# How a nanobody meets a helical PASTA-protein surface: CDR2, CDR3 and the residues between

The target is a PASTA domain-containing protein from Micrococcales, and the sequence may cover only one of its domains. Every structure and binding effect described here is computed, and none has been measured.

Target sequence: MSLREKWADQERERQAANEERVRVREAERAKEAYKNSPVGLAETAYQNGDQFFQVEMEVSSLAGSHSSFGSSENRLVQAASTAVTLGQIEALGWHLEHAGYVFVETGSTSTNRVLATGQGVVTKGHVAGIYLFRRAGQKKI

The binder is a nanobody (VHH) of 112 residues, numbered sequentially along the chain.

Starting design: EVQLVESGGGLVQAGGSLRLSCVASGIIVSKTAMAWYRQPPGNERDWVATIGHGKTAYADSVKGRFTVSRDNAKNTLYLQMNSLEPEDTATYYCWDLYNFIWGQGTLVTVSS

Modelled complex:
Amino acid sequence: MSLREKWADQERERQAANEERVRVREAERAKEAYKNSPVGLAETAYQNGDQFFQVEMEVSSLAGSHSSFGSSENRLVQAASTAVTLGQIEALGWHLEHAGYVFVETGSTSTNRVLATGQGVVTKGHVAGIYLFRRAGQKKI
Amino acid sequence: EVQLVESGGGLVQAGGSLRLSCVASGIIVSKTAMAWYRQPPGNERDWVATIGHGKTAYADSVKGRFTVSRDNAKNTLYLQMNSLEPEDTATYYCWDLYNFIWGQGTLVTVSS
């Protein structure tokens, strides 16, 4: 085997080992992301024997912009449907007992209007849904 | 160690039926929340169905056509797929919701 062939074999082996290491690391990240998702947290809580499970999910977000003519625009951008996720959680042995919604402001900006009196305001934030589940199949007292 | 092995995929005509199997080891399928996901060519994995602790749930696109079930004696999860459409073409994976383990997948191709 020539030195060139031996070097090429060693490089292929190193590449394969690096690709395997990256693949393993990505799999661990995906596992952790799923574990911390609403559905993963619900299954963990169920296996722990919890009687209630609560989770927060973004339902919509508010985005806006300013213009030099003193107008501002705020609009809700609907987040991915939470209905599918709630159905998945209920399939795991939960029953949705309460839903509450809060606006979570992450920031705002304002600017003076050039052509009008007053102040244009751009608000940044999102609507969070807070969902309380009770373990399904609770017997009445 | 948990292992999941999917099988039963293949080529089927639109309107046809197919049953997928997921044979498990290292867990007890009857006591574990399990799910089916699918990955259409060139796309992300999509949730299909969940069989949990006494309940099932289905994605809207498969509701009424697909049924998830278990066989305790064989430690196997099933997906019965009826009225198949070309849009159902994907690699199908079973998923262990507690141990976060995928199988290798089984390909389903639905021809028109």
């Amino acid at each position: 085997m020539s030195l060139r062939e031996k070097w090429a074999d060693q490089e292929r082996e190193r590449q394969a080992a690096n690709e395997e290491r990256v693949r393993v690391r990505e799999a661990e990240r995906a596992k952790e992301a799923y574990k911390n998702s609403p559905v993963g947290l619900a299954e963990t809580a169920y296996q722990n024997g919890d009687q209630f499970f609560q989770v927060e999910m973004e339902v919509s977000s508010l985005a806006g912009s300013h213009s030099s003519f003193g107008s501002s625009e705020n609009r809700l951008v609907q987040a991915a449907s939470t209905a599918v996720t709630l159905g998945q959680i209920e399939a795991l042995g939960w029953h949705l007992e309460h839903a509450g919604y809060v606006f979570v402001e992450t920031g705002s900006t304002s600017t003076n209007r050039v052509l009008a009196t007053g102040q244009g305001v751009v608000t940044k934030g999102h609507v969070a849904g807070i969902y309380l589940f009770r373990r399904a199949g609770q017997k009445k007292i | 160690e948990v292992q999941l092995v999917e099988s039963g995929g293949g080529l089927v005509q639109a309107g046809g039926s197919l049953r997928l199997s997921c044979v498990a080891s290292g867990i007890i399928v009857s006591k574990t929340a399990m799910a089916w996901y699918r990955q259409p060519p060139g796309n992300e994995r999509d949730w299909v169905a969940t069989i949990g602790h006494g309940k099932t749930a289905y994605a809207d696109s498969v509701k009424g056509r697909f049924t998830v079930s278990r066989d305790n004696a064989k430690n196997t999860l099933y997906l019965q797929m009826n009225s198949l459409e070309p849009e159902d073409t994907a690699t199908y994976y079973c998923w262990d919701l507690y141990n976060f383990i995928w199988g290798q997948g089984t390909l389903v191709t639905v021809s028109s």

The starting design sits mostly on target helix residues, using CDR2, CDR3 and one framework residue. In CDR2, H53 hydrogen-bonds to the target's E43, rests against E43, Y46 and L92, and pairs backbone to backbone with A91, which K55 also touches. In CDR3, W95 hydrogen-bonds to and stacks against the target's Y34, L97 meets L92, Y98 covers E43 and Q47, and F100 lies on K31, Y34 and K35. Framework W47 covers V84 and Q88.

## CDR2 and CDR3 over the target's helices

The first variant combines G52A in CDR2 with Y98G in CDR3. Predicted affinity is lower than the starting design's, so neither edit is kept. A52 now rests on the target's L92, but G98 has only faint contact with E43 and Q47, which Y98 had covered. H53 also loses its backbone pairing with A91. A likely factor is that glycine has no side chain to cover E43 and Q47, though the pair doesn't separate the two edits.

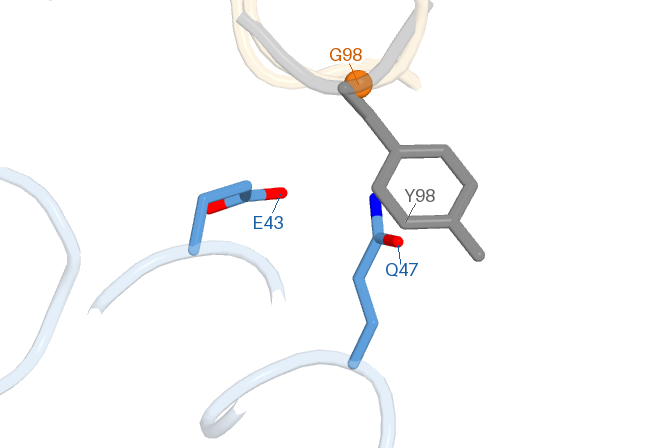
Y98G, with the old side chain in gray, the new one in orange and the target's E43 and Q47 in blue. These views use one predicted model apiece and draw its polar contacts as dashes; the text counts only contacts that most of the models share.

Next come A57Y in CDR2 and L97I in CDR3, still on the starting design. This is a predicted gain, and both edits carry forward into a new incumbent. A57 had only grazed the target's G87 and A91, whereas Y57 lies across V84, G87 and Q88. At 97, contact moves from L92 to E43. Tyrosine's large aromatic ring probably helps by covering surface that alanine can't reach, but the share owed to L97I is unknown.

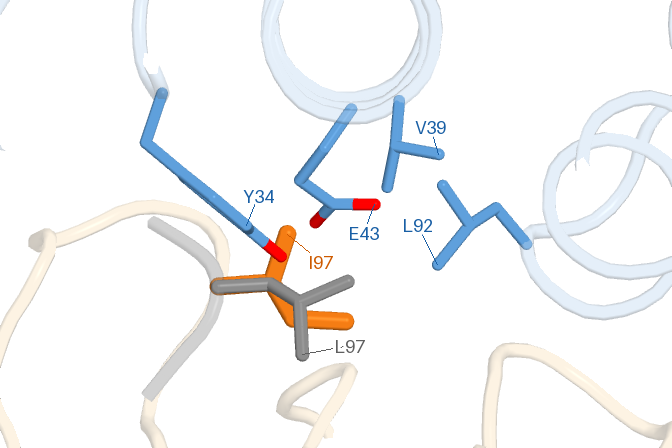
L97I beside the target's Y34, V39, E43 and L92.

On that incumbent, the next variant carries G54A and Y98S. It comes out ahead in the prediction, and both edits stay. Residue 54, previously without a steady contact, now pairs backbone to backbone with the target's A91, and neighboring K55 does the same while also resting against E90. S98 gives up tyrosine's cover of E43, T44 and Q47 for a hydrogen bond to E43. A small polar residue plausibly suits that acidic neighbor, though the result belongs to the pair.

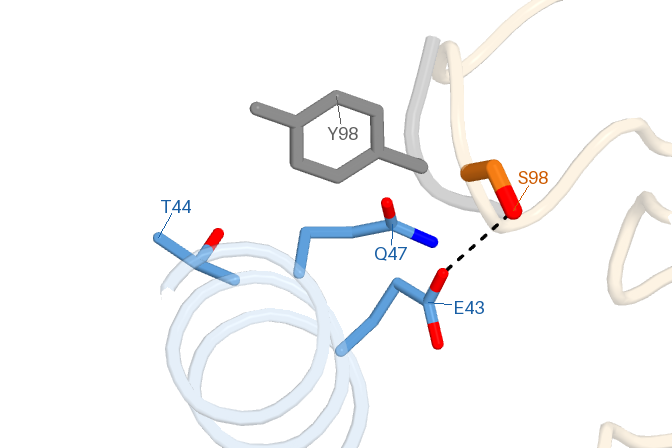
Y98S beside the target's E43, T44 and Q47.

## The CDR2 turn, residues 52 to 55

G52D and S98I are tried together on the new incumbent. The variant is predicted to destabilize the complex badly, and the incumbent stands. G52 sits lightly against the target's A91 and L92, while S98 hydrogen-bonds to E43. With both edits in place, the model no longer settles on a reliable placement, so there are no new contacts to read. Aspartate may hurt by bringing negative charge to a surface that already holds acidic E43 and E90.

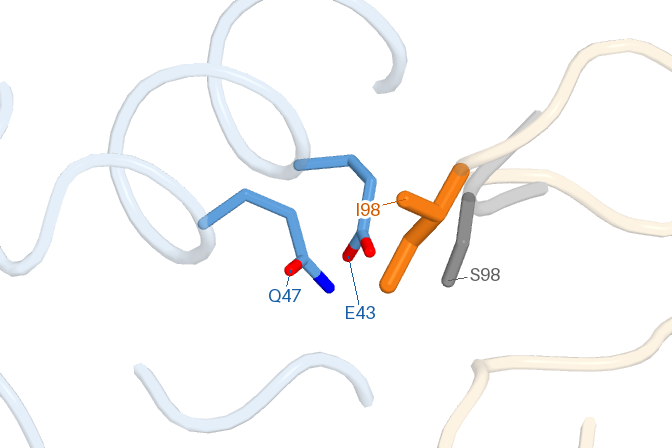
S98I laid onto the earlier design's pose, with the target's E43 and Q47.

G52E comes with A54G, which restores the starting glycine at 54. Here too there is a large predicted loss, and neither edit is adopted. The incumbent's A54 pairs with the backbone of the target's A91, but the variant gives no dependable pose in which to check that bond. Glutamate raises the same charge concern as aspartate, in a longer side chain. The two edits can't be told apart.

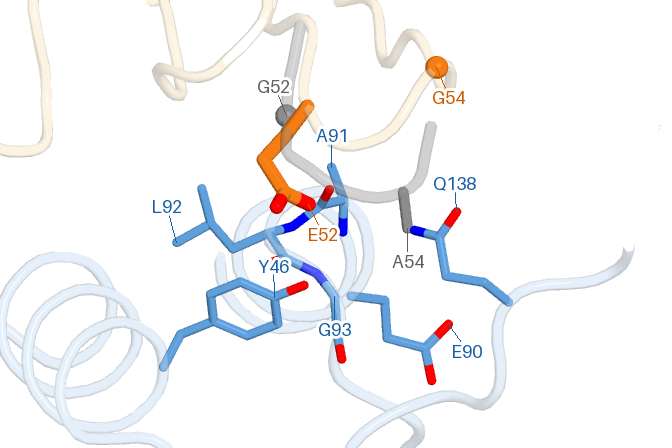
G52E and A54G laid onto the earlier design's pose, with the target's Y46, E90, A91, L92, G93 and Q138.

Another variant changes the neighboring pair, A54W and K55Y. Predicted affinity decreases, and the incumbent is retained. W54 keeps the backbone bond to A91 and spreads over the target's G93, A136, G137, Q138 and K139. Y55 still touches E90 and A91, but the salt bridge that K55 made with E90 is gone, as is its backbone bond to A91. Tyrosine carries no positive charge to pair with E90, which may outweigh the wider contact at 54.

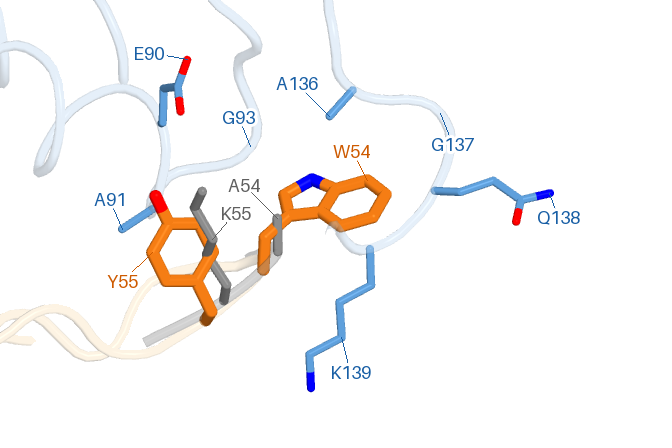
A54W and K55Y beside the target's E90, A91, G93, A136, G137, Q138 and K139.

## The center, where the three loops meet

G52A returns, this time with I97W. The prediction puts this variant far behind the incumbent, which remains in place. I97 lies against the target's E43 and L92, and G52 is close to L92 as well. No trustworthy pose emerges for the pair. Tryptophan is much bulkier than isoleucine and may simply not fit here. G52A did give a readable pose in the first variant, but on a different background.

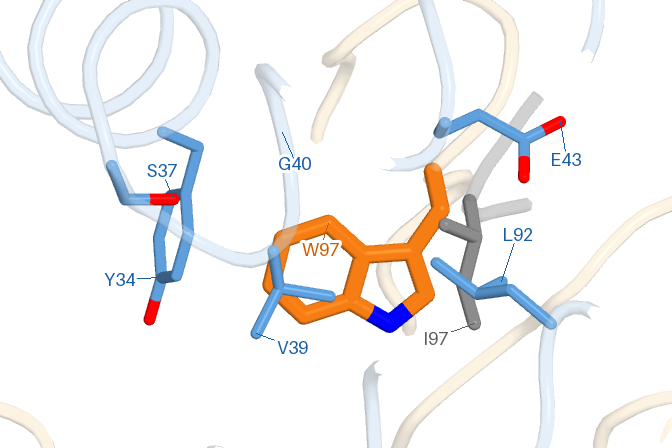
I97W beside the target's Y34, S37, V39, G40, E43 and L92.

A33D in CDR1 is paired with G52S in CDR2. Predicted affinity is much lower, and both edits are dropped. A33 lightly meets the target's E43 and L92, and G52 lightly meets A91 and L92. The model again fails to place the binder with any certainty. Aspartate at 33 would set a negative charge near acidic E43, a plausible source of repulsion, though G52S may contribute too.

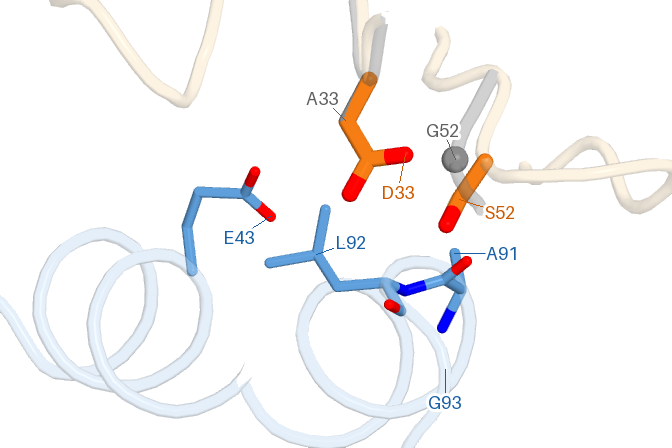
A33D and G52S laid onto the earlier design's pose, with the target's E43, A91, L92 and G93.

H53Y and W95L are the next pair. The prediction shows essentially no change, so the incumbent is kept and neither edit carries forward. Y53 reproduces all of H53's contacts: the hydrogen bond to E43, the cover of E43, Y46 and L92, and the backbone bond to A91. L95 still rests on the target's Y34 but loses tryptophan's hydrogen bond to it. Elsewhere, Y37 gains a hydrogen bond to Q88, while K55 loses its backbone bond to A91. These gains and losses may roughly cancel.

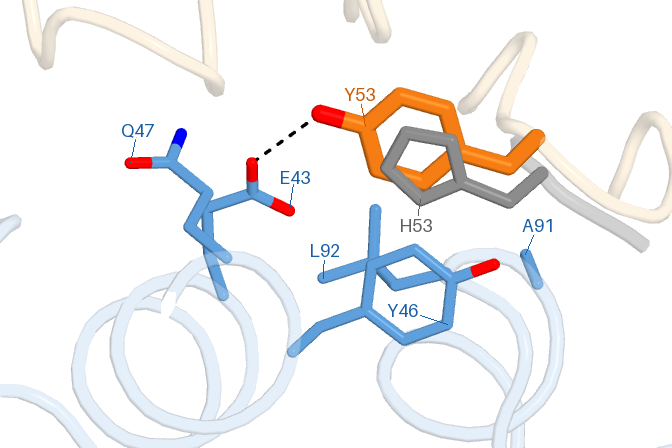
H53Y beside the target's E43, Y46, Q47, A91 and L92.

## The end of CDR3 and the flank of CDR2

S98Y and F100W change the end of CDR3 together. The result is a predicted loss, and the incumbent holds. Y98 exchanges serine's hydrogen bond to E43 for cover of the target's E43 and Q47. W100 touches A30, K31 and Y34 but misses K35 and G40, which F100 had reached. W95 also loses its hydrogen bond to Y34. Tryptophan's extra size may be awkward at 100, although the variant doesn't isolate it.

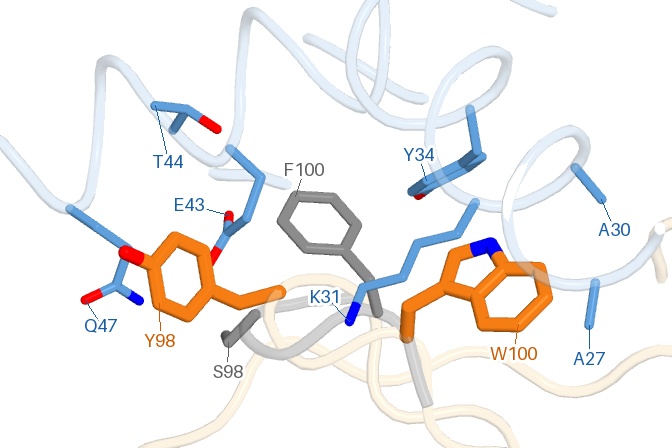
S98Y and F100W beside the target's A27, A30, K31, Y34, E43, T44 and Q47.

In CDR2, A54L is combined with Y57W. Predicted affinity falls sharply, and neither edit is taken up. L54 reaches the target's G93 and A136 but no longer makes the backbone bond to A91. W57 stays on G87 and Q88 and loses V84. Bulk at both positions may fit poorly, yet these modest changes in contact don't fully explain so large a drop.

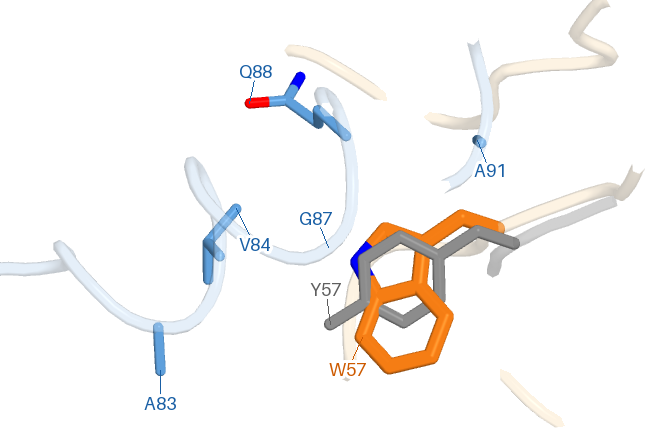
Y57W beside the target's A83, V84, G87, Q88 and A91.

H53M and W95I replace two residues that hydrogen-bond to the target. The variant falls far behind in the prediction, leaving the incumbent unchanged. H53 bonds to E43 and W95 to Y34, and with both replaced the model finds no convincing pose. Methionine's nonpolar side chain is poorly suited to bonding with E43, a contact that tyrosine at 53 preserved. That is a likely factor, but W95I could matter as well.

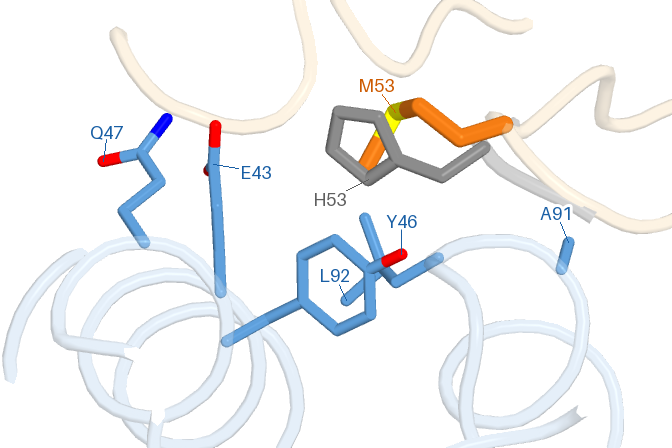
H53M beside the target's E43, Y46, Q47, A91 and L92.

S98T is tried with F100D. Predicted affinity is lower, so the incumbent stays. T98 keeps the hydrogen bond to the target's E43 and adds cover of E43 and Q47. D100 bonds to K31 through its own backbone and touches Y34, but loses the broader contact with K31, K35 and G40. Y57 also slips off V84 and Q88. Aspartate probably offers too little nonpolar surface here, even with lysines nearby.

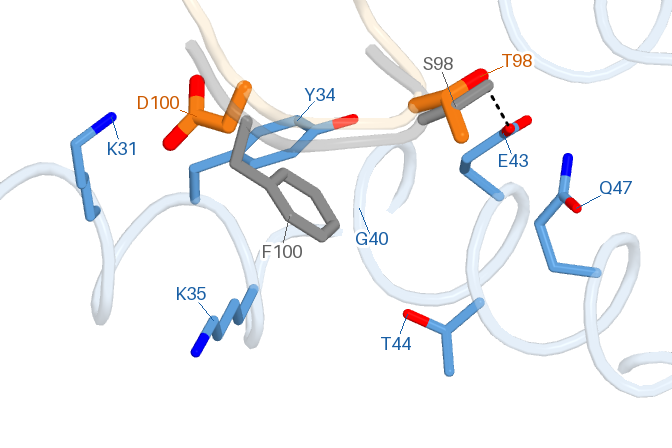
S98T and F100D beside the target's K31, Y34, K35, G40, E43, T44 and Q47.

H53Y reappears, now with Y57A. This pair is predicted to destabilize the complex strongly, and it is set aside. Y53 hydrogen-bonds to the target's E43 and Q47 but loses its backbone bond to A91, as do A54 and K55. A57 only skims G87 and A91. Since H53Y was neutral alongside W95L, suspicion leans toward Y57A, whose small side chain leaves V84 and Q88 uncovered. That remains an inference across different pairs.

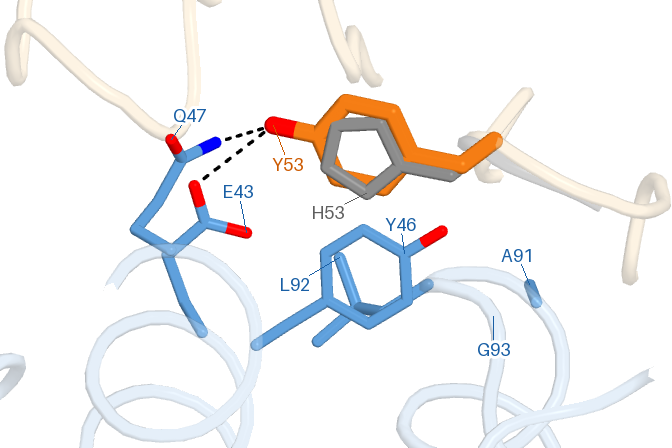
H53Y beside the target's E43, Y46, Q47, A91, L92 and G93.

T50I in CDR2 joins F100Q in CDR3. The prediction places the variant behind the incumbent, which is retained. I50 shifts from the target's A91 to Q88. Q100 keeps K31 and K35 but loses Y34 and G40. Polar glutamine may suit the surface around Y34 less well than a nonpolar side chain, though T50I is not cleared of blame.

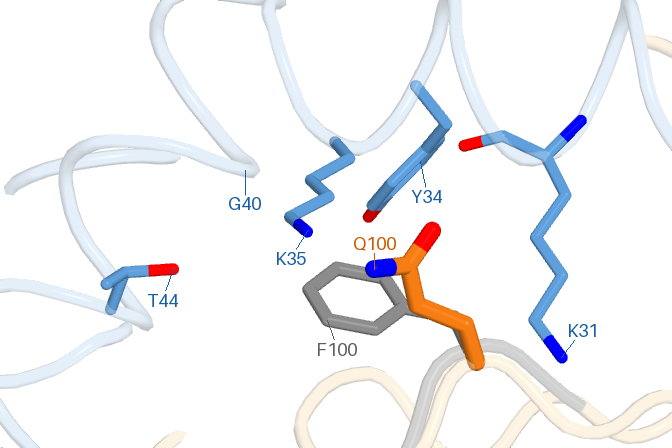
F100Q beside the target's K31, Y34, K35, G40 and T44.

A54G and I97L restore two residues of the starting design. This is a predicted loss, and the incumbent keeps A54 and I97. G54 has no lasting contact, and K55 loses both its backbone bond to A91 and its contact with E90. L97 touches the target's L92 but not E43. The lost contacts agree with the outcome without showing which reversal costs more.

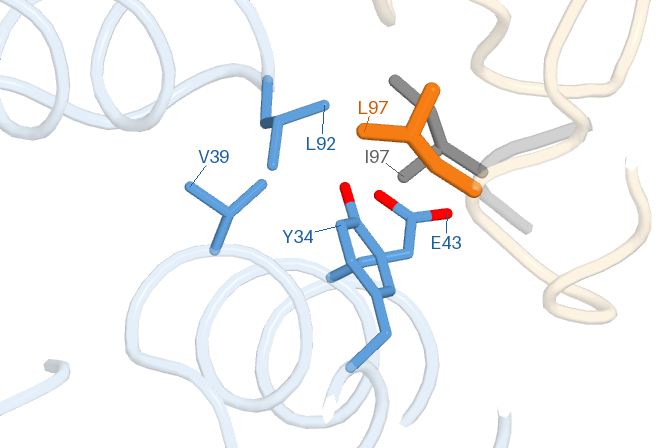
I97L beside the target's Y34, V39, E43 and L92.

K55R and Y57N are tested together. Predicted affinity drops by a large margin, and neither edit is kept. R55 preserves the salt bridge with the target's E90 and the backbone bond to A91. N57 uses its side chain to hydrogen-bond to the backbone of G87 and touches A91, but it gives up V84 and Q88. Asparagine is small and has no aromatic ring to replace tyrosine's cover, which may be the larger problem.

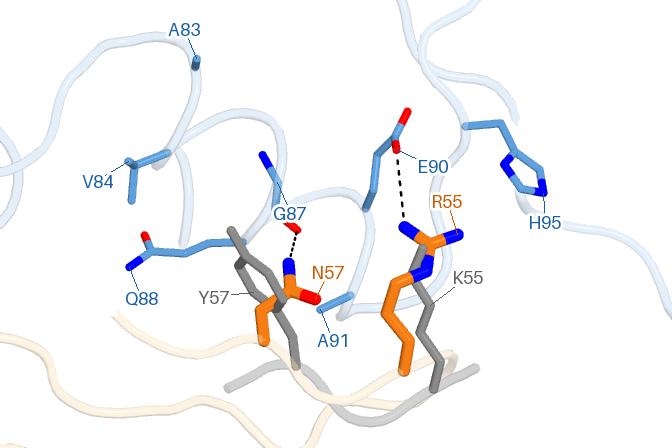
K55R and Y57N beside the target's A83, V84, G87, Q88, E90, A91 and H95.

S98Y comes back, now with F100L. The variant is predicted to stabilize the complex relative to the incumbent, and both edits are adopted. Y98 covers the target's E43, T44 and Q47. L100 rests on K31, Y34 and K35 and adds a hydrogen bond from its own backbone to K31. I97 trades L92 for Y34. With Y98 present in both variants, leucine at 100 is predicted to do better than tryptophan, perhaps because it is smaller while still nonpolar.

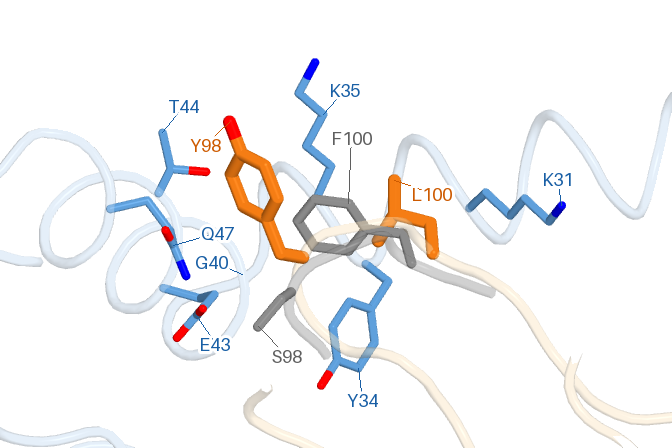
S98Y and F100L beside the target's K31, Y34, K35, G40, E43, T44 and Q47.

## The whole interface

This variant is the overall best, with predicted affinity far higher than that of the starting design. It differs from the start by G54A, A57Y, L97I and F100L, while position 98 is tyrosine again.

Final design: EVQLVESGGGLVQAGGSLRLSCVASGIIVSKTAMAWYRQPPGNERDWVATIGHAKTYYADSVKGRFTVSRDNAKNTLYLQMNSLEPEDTATYYCWDIYNLIWGQGTLVTVSS

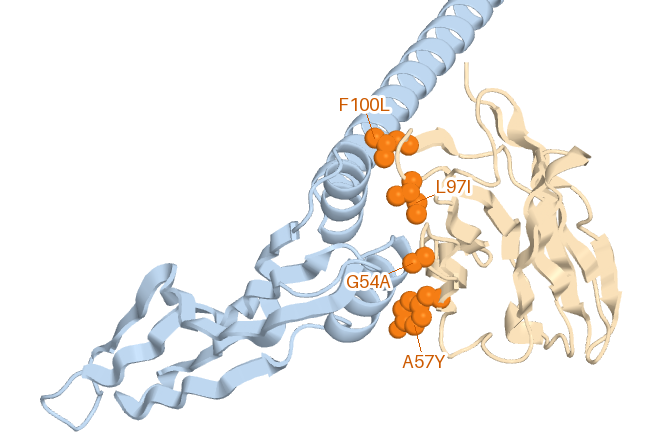
The whole final complex, with the target in pale blue, the binder in pale orange and the side chains that differ from the start as orange spheres.

## What this target wants from a binder

The predictions favor a CDR2 that lies close along the target's A91. Position 54 does best as alanine: glycine, tryptophan and leucine all appear in losing variants, each with a partner edit. Position 55 favors a positive charge facing E90. Lysine is the safe choice, since arginine keeps the salt bridge but was tested only beside a damaging partner or in a damaging pair. Position 57 favors tyrosine over V84, G87 and Q88, with alanine, asparagine and tryptophan all falling far behind in their pairs.

Position 53 needs a side chain that can hydrogen-bond to E43. Histidine does this and tyrosine looks tolerable, while methionine is doubtful. Keeping G52 is prudent, as every variant that changed it lost, though always with a second edit. New negative charge at 33 or 52, near E43 and E90, is best avoided.

In CDR3, tryptophan at 95 works well against Y34, and leucine may be tolerated. Isoleucine suits 97, where tryptophan looks too large. Position 98 depends on its surroundings: serine and tyrosine each appear in improved designs, one bonding to E43 and the other covering it along with T44 and Q47. Position 100 favors a medium-sized nonpolar side chain over K31, Y34 and K35. Leucine is the best seen, while aspartate, glutamine and tryptophan all appear in weaker predictions.

More contact is not enough by itself. The wide reach of W54 came with a predicted loss, so new surface is best gained without giving up the A91 backbone bonds or the E90 salt bridge.